# Designing a nanobody against a YraN family protein

A binder for this site on a Marinomonas YraN family protein faces mixed chemistry. Across strands, loops and a helix, hydrophobic side chains lie beside amides, hydroxyls and charged groups. Covering the former is favorable, but burying the latter is costly unless they find new partners.

Target sequence: MQRKQAQTNDLPLKKTIGNQAEKLAKLFLENENLTFIENNFLCQFGEIDLIFTDSNSIIFVEVRYRSSKSRGSAAESITLSKQRKVSKSAQYWLKKQQLELSPIRFDAILFDGEVSINNLNWIKAIF

Starting nanobody: DVQLQASGGGSVQAGGSLRLSCVASQNIFGVNNLGWYRQVPGSQRERVALILGGLRHYAGSVEGRFTISRDNAKNSIYLQMNNLKPEDSAVYYCRAYFGQDYWGQGTQVTVSS

A model of the two together, with the target as the first chain:
């Protein structure tokens, strides 16, 4: 029986829940006629959870979930700091594709409580 | 691991047409960031045409003349190049991106005046 420091011991569970949330968000958005491009783009400025297109725009999607929803209106909001990181990461991604002038949009998929369709909230153009 | 084989280059007079083909070694059904790039000596690779999900993007210098397409059943990406100009002379590379870049070996297009 191992009693080691909790922070690293919690990573597999949180990673599994995060993977489930992203997987469900992806399926949901595909059913809404968006086309999946890639997930988990990582760069020096931050990370983008999902990248999609619709018929006109490239859509950068943040996926968030909260197992302790009752605590947290602050946990629902995407901070100005996070918005800046996501925006910089999107611009970096666009530059790599040579798509700097393309129309873009930032969306969020929020799960309040269990990761399920019933708890899914899709917020278009959150900033 | 995906390997891309580009073909269809050649020499053509200005105003002519060529069709480039790129065959992937594996199923590209789920790949939605696919494109053609070109490079002249001394320059960086330039995006010529891109399939990005449901979007198609073209460099301004080729819009209206070039058409990118894909055939998932044949694991292939195509670039139809019409009304070719000497400025279109380059090595053309196909690209597939999913988590990382996969590049074809290139095919030379030479357009003479």
């Amino acid at each position: 029986m191992q009693r080691k420091q909790a922070q690293t011991n919690d990573l597999p569970l949180k990673k599994t829940i995060g993977n489930q949330a992203e997987k469900l968000a992806k399926l949901f958005l595909e059913n809404e006629n968006l086309t999946f491009i890639e997930n988990n783009f990582l760069c020096q400025f931050g990370e983008i959870d999902l990248i999609f297109t619709d018929s006109n725009s490239i859509i950068f999607v943040e996926v968030r979930y909260r197992s302790s929803k009752s605590r947290g209106s602050a946990a629902e909001s995407i901070t100005l700091s996070k918005q800046r990181k996501v925006s910089k990461s999107a611009q970096y991604w666009l530059k790599k594709q040579q798509l700097e002038l393309s129309p873009i949009r930032f969306d969020a998929i929020l799960f309040d409580g269990e990761v399920s369709i019933n708890n899914l909230n899709w917020i278009k153009a959150i900033f | 691991d995906v390997q891309l084989q580009a073909s269809g280059g050649g020499s053509v007079q200005a105003g002519g047409s060529l069709r480039l083909s790129c065959v992937a070694s594996q199923n590209i059904f789920g790949v939605n960031n696919l494109g053609w790039y070109r490079q002249v000596p001394g320059s960086q690779r330039e995006r010529v045409a891109l399939i990005l999900g449901g979007l198609r993007h073209y460099a301004g210098s080729v819009e209206g003349r070039f058409t990118i397409s894909r055939d998932n059943a044949k694991n292939s990406i195509y670039l139809q190049m019409n009304n070719l100009k000497p400025e279109d002379s380059a090595v053309y590379y196909c690209r597939a991106y999913f988590g990382q870049d996969y590049w074809g070996q290139g095919t030379q297009v030479t357009v003479s005046s």

Every structure and binding outcome here is computed, not measured. Residues are numbered sequentially along each chain, not by an antibody scheme. Each variant is compared with the parent sequence, the best design up to that point.

## Variant 1

Q: What does Leu55Tyr in CDR2 do?

A: The variant is predicted to bind much more weakly. Binder Leu55 rests against target Thr53, Ser55, Asn56 and Ser57. With tyrosine, no reliable binding arrangement emerges, so the ring may fit poorly in this sequence context.

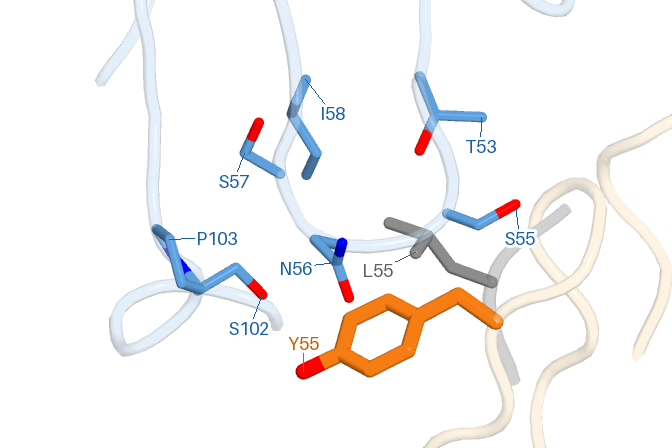
Leu55Tyr, with the old side chain gray and the new one orange, beside target Thr53, Ser55, Asn56 and Ser57 in blue. Here and below, any dashes link polar atoms that lie close in one sampled model; the text counts only contacts that most of the models share.

## Variant 2

Q: How does Asn33Ser in CDR1 fare?

A: It gives a far poorer predicted binder, with no dependable placement. Binder Asn33 hydrogen-bonds to Gln97 on the target helix. Serine may be too short either to keep that bond or to replace it with packing.

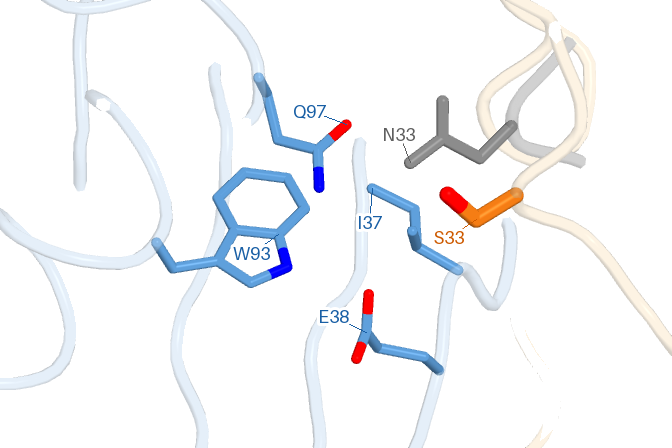
Asn33Ser near target Ile37, Trp93 and Gln97.

## Variant 3

Q: What follows from Gly54Lys + Leu55Tyr in CDR2?

A: Predicted binding is much weaker. The backbone of binder Gly54 hydrogen-bonds to target Thr53, while the variant's contacts are uncertain. Leu55Tyr alone already causes a large loss, so this says little about lysine.

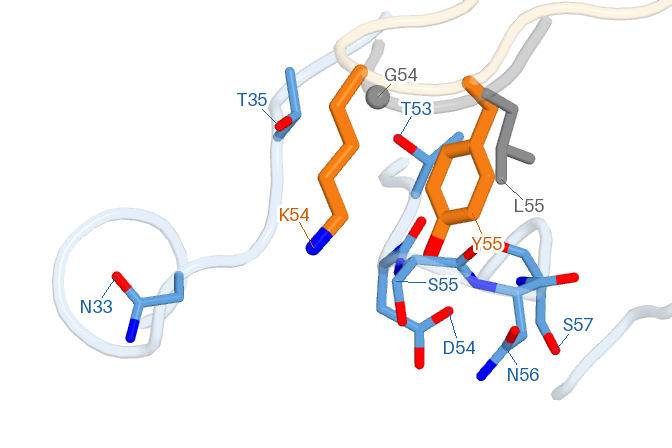
Gly54Lys + Leu55Tyr, overlaid on the parent's pose, near target Thr35, Thr53 and Ser55.

## Variant 4

Q: What is the effect of Leu52Phe + Leu55Met in CDR2?

A: This is a much poorer predicted binder, lacking a convincing complex. Binder Leu52 nestles among target Ile37, Thr53, Ile58 and Trp93. Both edits stay hydrophobic, which suggests that shape matters, though either could be responsible.

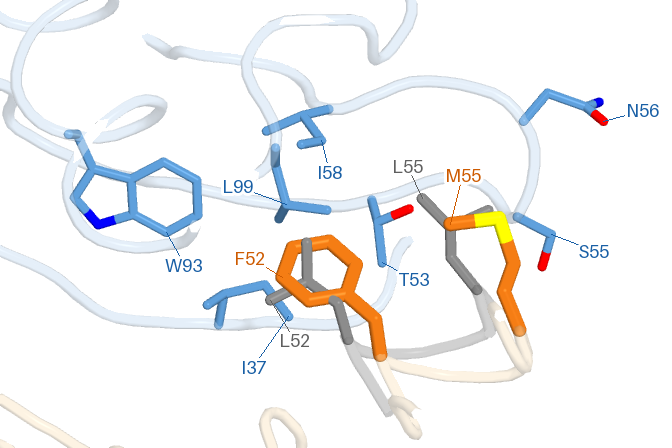
Leu52Phe + Leu55Met near target Ile37, Thr53, Ile58 and Trp93.

## Variant 5

Q: How does Leu52Ser + Tyr97Phe, spanning CDR2 and CDR3, compare?

A: It is predicted to bind far more weakly and cannot be placed reliably. Serine withdraws nonpolar surface from the target's hydrophobic patch, and phenylalanine lacks the hydroxyl of binder Tyr97, which hydrogen-bonds to target Glu38. Either loss could matter.

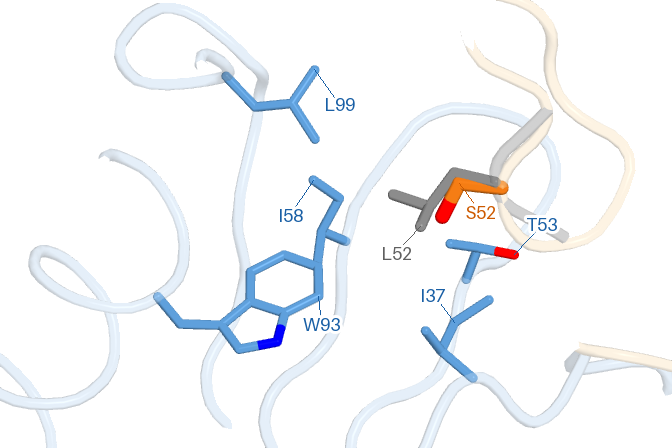
Leu52Ser, overlaid on the parent's pose, near target Ile37, Ile58 and Trp93.

## Variant 6

Q: What happens with Asn33Phe + Arg95Gln, in CDR1 and CDR3?

A: Modelled binding weakens sharply. Binder Asn33 and Arg95 both hydrogen-bond to target Gln97, so its partners change together. With no trustworthy new structure, the bulky ring's effect cannot be separated from losing arginine.

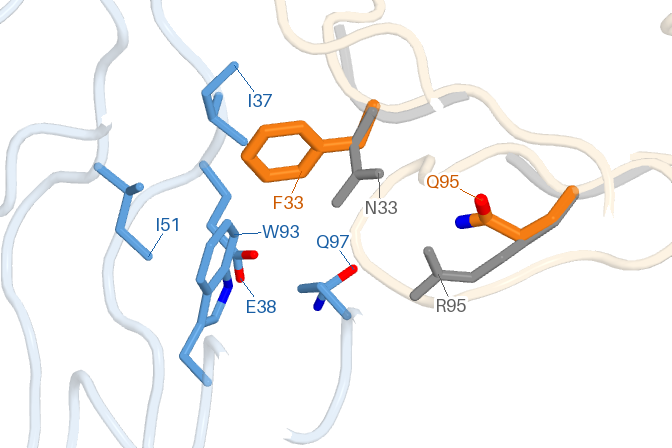
Asn33Phe + Arg95Gln, overlaid on the parent's pose, near target Trp93 and Gln97.

## Variant 7

Q: What does Gly53Tyr + Tyr97Leu, in CDR2 and CDR3, do?

A: It yields a far poorer predicted binder whose position is uncertain. Binder Gly53 grazes target Thr35, Ile37 and Thr53, where a ring may lack room. Leucine's side chain also cannot hydrogen-bond to target Glu38.

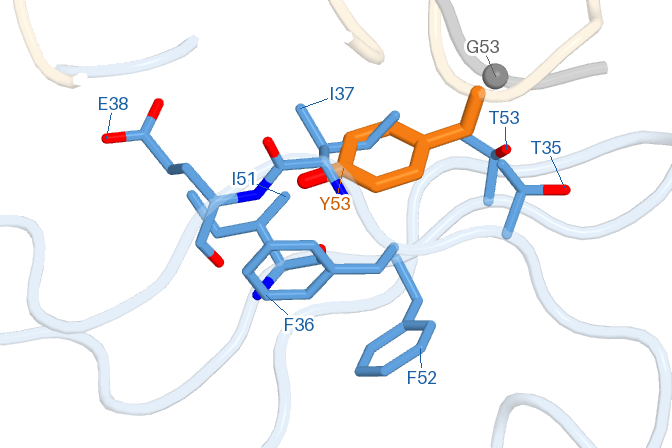
Gly53Tyr, overlaid on the parent's pose, near target Thr35, Ile37 and Thr53.

## Variant 8

Q: How does Asn33Leu + Leu52Ile + His57Asp, in CDR1 and CDR2, fare?

A: It is predicted to bind more tightly and becomes the parent sequence. Binder Leu33 trades a hydrogen bond for packing against target Ile37, Trp93 and Gln97. Binder Ile52 keeps target Thr53 and gains Leu99, leaving Ile37, Ile58 and Trp93. Binder Asp57 only brushes target Leu99, where histidine packs, and Ser102.

Elsewhere, binder framework Tyr37 gains a hydrogen bond to the target Gln97 backbone. Binder Gly54 loses its bond to target Thr53, and binder Leu55 leaves target Thr53 and Ser57. Covering the hydrophobic patch from CDR1 plausibly helps, but no edit is isolated.

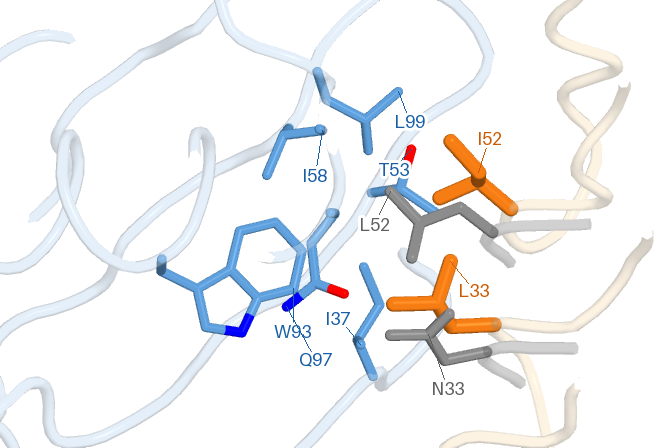
Asn33Leu + Leu52Ile near target Ile37, Thr53, Trp93, Gln97 and Leu99.

## Variant 9

Q: What is the effect of Gly54Lys alone in CDR2?

A: The variant is a better predicted binder, and the edit is carried forward. Binder Gly54 has no stable contact in the parent sequence, while lysine lightly touches target Asn33, Thr35 and Thr53. Such faint contacts do not explain the gain.

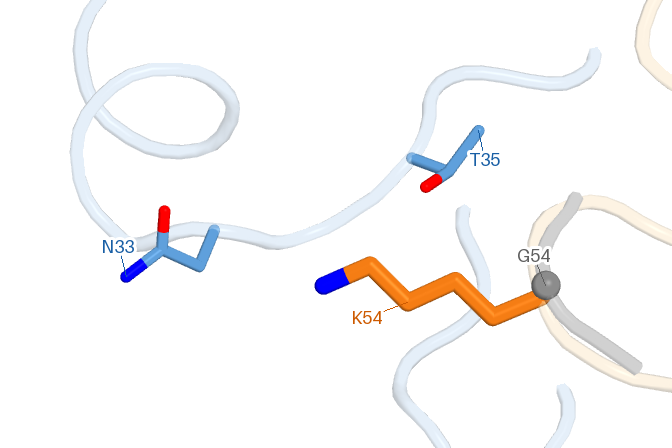
Gly54Lys near target Asn33 and Thr35.

## Variant 10

Q: What follows from Leu55Tyr + Phe98Asp, in CDR2 and CDR3?

A: Predicted binding tightens, and both edits join the parent sequence. Binder Tyr55 lies against target Ser55 and Asn56, as leucine does. Binder Asp98 gives up phenylalanine's packing with target Phe36 and skims Ile37 and Glu38, while binder Tyr97 gains contact with target Trp93.

Leu55Tyr is damaging in variant 1, so either its surroundings now accommodate it or Phe98Asp outweighs its cost.

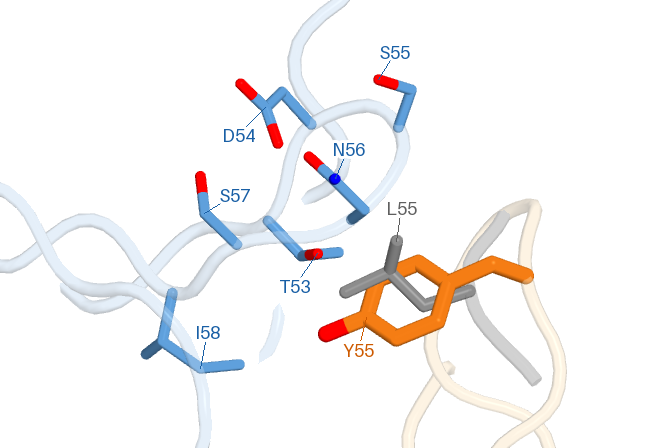
Leu55Tyr near target Thr53, Ser55 and Asn56.

## Variant 11

Q: How does Gly53Tyr + Tyr97Thr + Asp98Tyr, in CDR2 and CDR3, compare?

A: It is predicted to bind much more weakly, without a credible complex. Threonine is probably too short to replace binder Tyr97 against target Glu38 and Trp93. Rings replacing the lightly contacting binder Gly53 and Asp98 could also crowd the interface. As in variant 7, binder positions 53 and 97 change together, obscuring the cause.

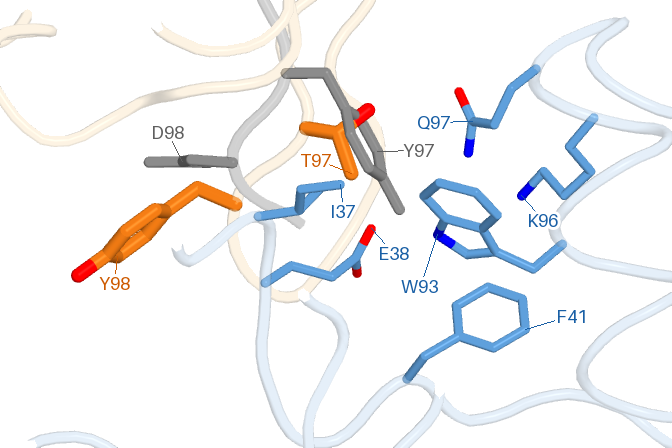
Tyr97Thr + Asp98Tyr near target Ile37, Glu38 and Trp93.

## Variant 12

Q: What happens with Ile52Pro + Tyr55Arg + Asp98Arg, in CDR2 and CDR3?

A: The result is a poorer predicted binder. Binder Ile52 presses against target Thr53 and Leu99, whereas proline merely grazes Thr53 and Ile58. Binder Arg55 keeps the loop contacts and adds a hydrogen bond to target Ser102. Binder Arg98 hardly reaches target Ile37, and binder Tyr97 loses target Trp93. The lost packing seems to outweigh the new bond.

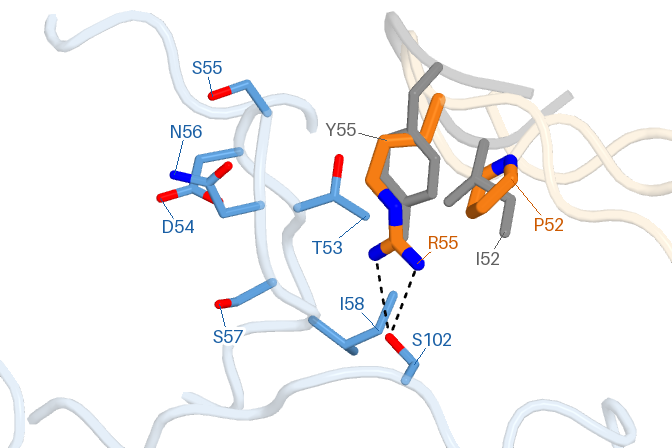
Ile52Pro + Tyr55Arg near target Thr53, Ser55, Ile58 and Ser102.

## Variant 13

Q: What does Tyr55Leu + Asp57Leu + Asp98Phe, in CDR2 and CDR3, do?

A: It weakens predicted binding greatly. Binder Leu55 keeps target Ser55 but loses Asn56. Binder Asp57 by now sits against target Leu99, which leucine only brushes. Binder Phe98 regains target Phe36, but binder Tyr37 loses its bond to target Gln97, and binder Tyr97 leaves target Trp93. Extra hydrophobicity apparently cannot offset these losses.

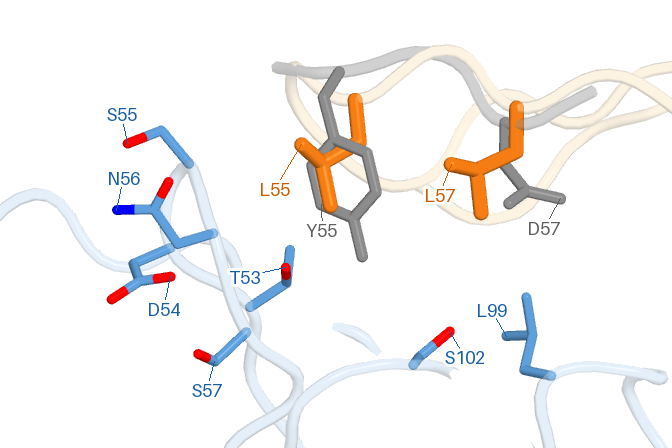
Tyr55Leu + Asp57Leu near target Ser55, Asn56 and Leu99.

## Variant 14

Q: How does Leu50Ile + Ile52Asp + Arg95Lys, in CDR2 and CDR3, fare?

A: It is a much poorer predicted binder, with no reliable placement. Binder Leu50 and Ile52 both contact target Leu99, where burying aspartate is probably costly. Lysine keeps the positive charge of binder Arg95, which lies near the like-charged target Lys96, but may miss its hydrogen bond to target Gln97. Any of the edits could contribute.

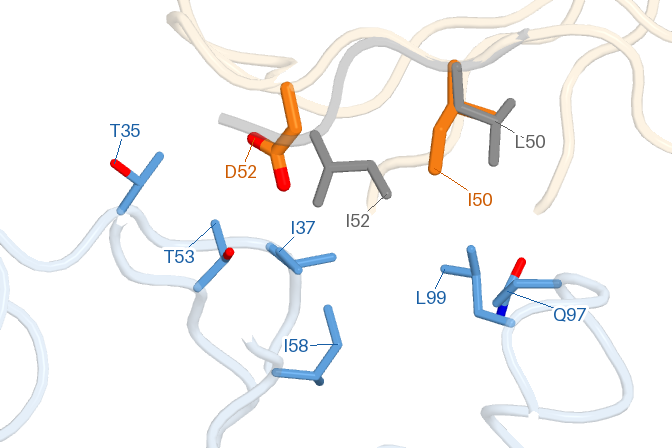
Leu50Ile + Ile52Asp, overlaid on the parent's pose, near target Thr53, Ile58 and Leu99.

## Variant 15

Q: What is the effect of Phe29Ser + Gly30Asn + Tyr55Gln, in CDR1 and CDR2?

A: The variant is predicted to bind more tightly and becomes the parent sequence. Binder Gln55 still lies against target Ser55 and Asn56, and adds hydrogen bonds to target Thr53 and the backbone of Asp54 and Ser57. An amide can donate and accept such bonds, which plausibly suits this polar loop. Binder positions 29 and 30 make no lasting contact before or after, although indirect effects remain possible.

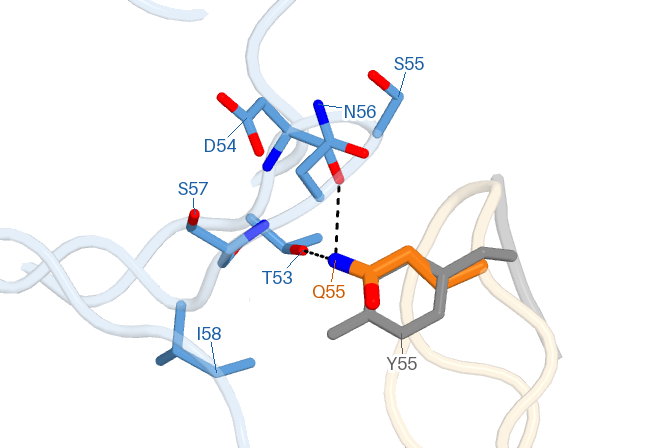
Tyr55Gln near target Thr53, Asp54, Ser55, Asn56 and Ser57.

## Variant 16

Q: What follows from Ile52Leu + Arg95Thr, in CDR2 and CDR3?

A: Predicted binding is far weaker, and the complex becomes uncertain. Binder Ile52 contacts target Thr53 and Leu99, and binder Arg95 hydrogen-bonds to target Gln97. Because leucine packs well in the starting design, the short threonine is the likelier cause, though it is not tested alone.

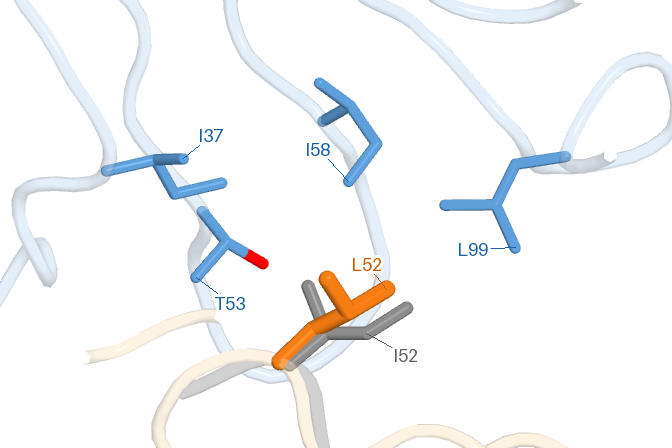
Ile52Leu, overlaid on the parent's pose, near target Ile37, Thr53, Ile58 and Leu99.

## Variant 17

Q: How does Leu33His + Tyr97Asp, in CDR1 and CDR3, compare?

A: It is predicted to bind much more weakly, with no dependable structure. Binder Leu33 and Tyr97 both cover target Trp93. Histidine brings polarity to that patch, while aspartate removes a ring and may repel target Glu38. Either could explain the loss.

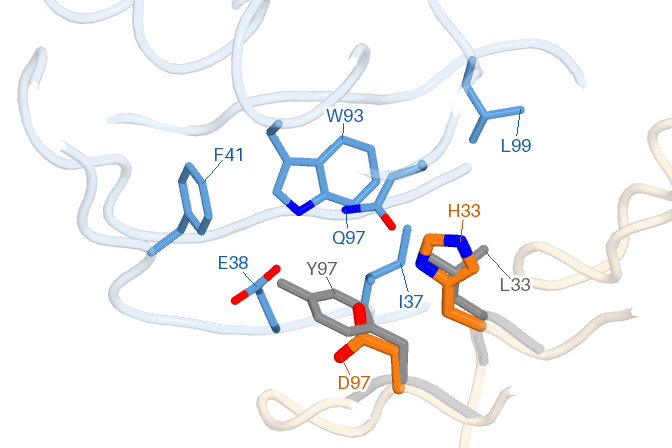
Leu33His + Tyr97Asp, overlaid on the parent's pose, near target Ile37, Glu38, Trp93 and Gln97.

## The best design and what the target wants

Variant 15 is the best overall, a far better predicted binder than the start, with a confidently modelled interface. It carries Phe29Ser + Gly30Asn + Asn33Leu + Leu52Ile + Gly54Lys + Leu55Gln + His57Asp + Phe98Asp.

Final nanobody: DVQLQASGGGSVQAGGSLRLSCVASQNISNVNLLGWYRQVPGSQRERVALIIGKQRDYAGSVEGRFTISRDNAKNSIYLQMNNLKPEDSAVYYCRAYDGQDYWGQGTQVTVSS

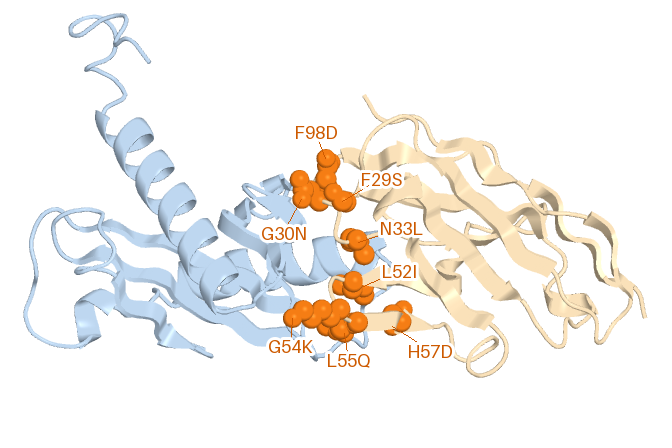
The whole final complex, with the target pale blue, the binder pale orange and side chains that differ from the start as orange spheres.

The predictions favor medium-sized aliphatic side chains over the hydrophobic patch: binder Leu33 against target Ile37 and Trp93, and binder Leu50 and Ile52 against target Leu99. Around these, they favor hydrogen-bonding groups with reach: binder Gln55 at the target's polar loop, Arg95 at target Gln97, and Tyr97 at target Glu38, its ring also covering Trp93. Unedited binder residues supply further hydrogen bonds, from Asn32 to the target Phe36 backbone, Tyr37 to the target Gln97 backbone, and framework Arg45 and Arg47 to target Gln98.

The predictions disfavor serine at binder position 33, as well as variants that replace Arg95 or Tyr97, put tyrosine at 53, or put a polar residue, phenylalanine or proline at 52. Most of these warnings come from combined edits, and position 55 shows why a substitution should be judged again when the surrounding sequence changes.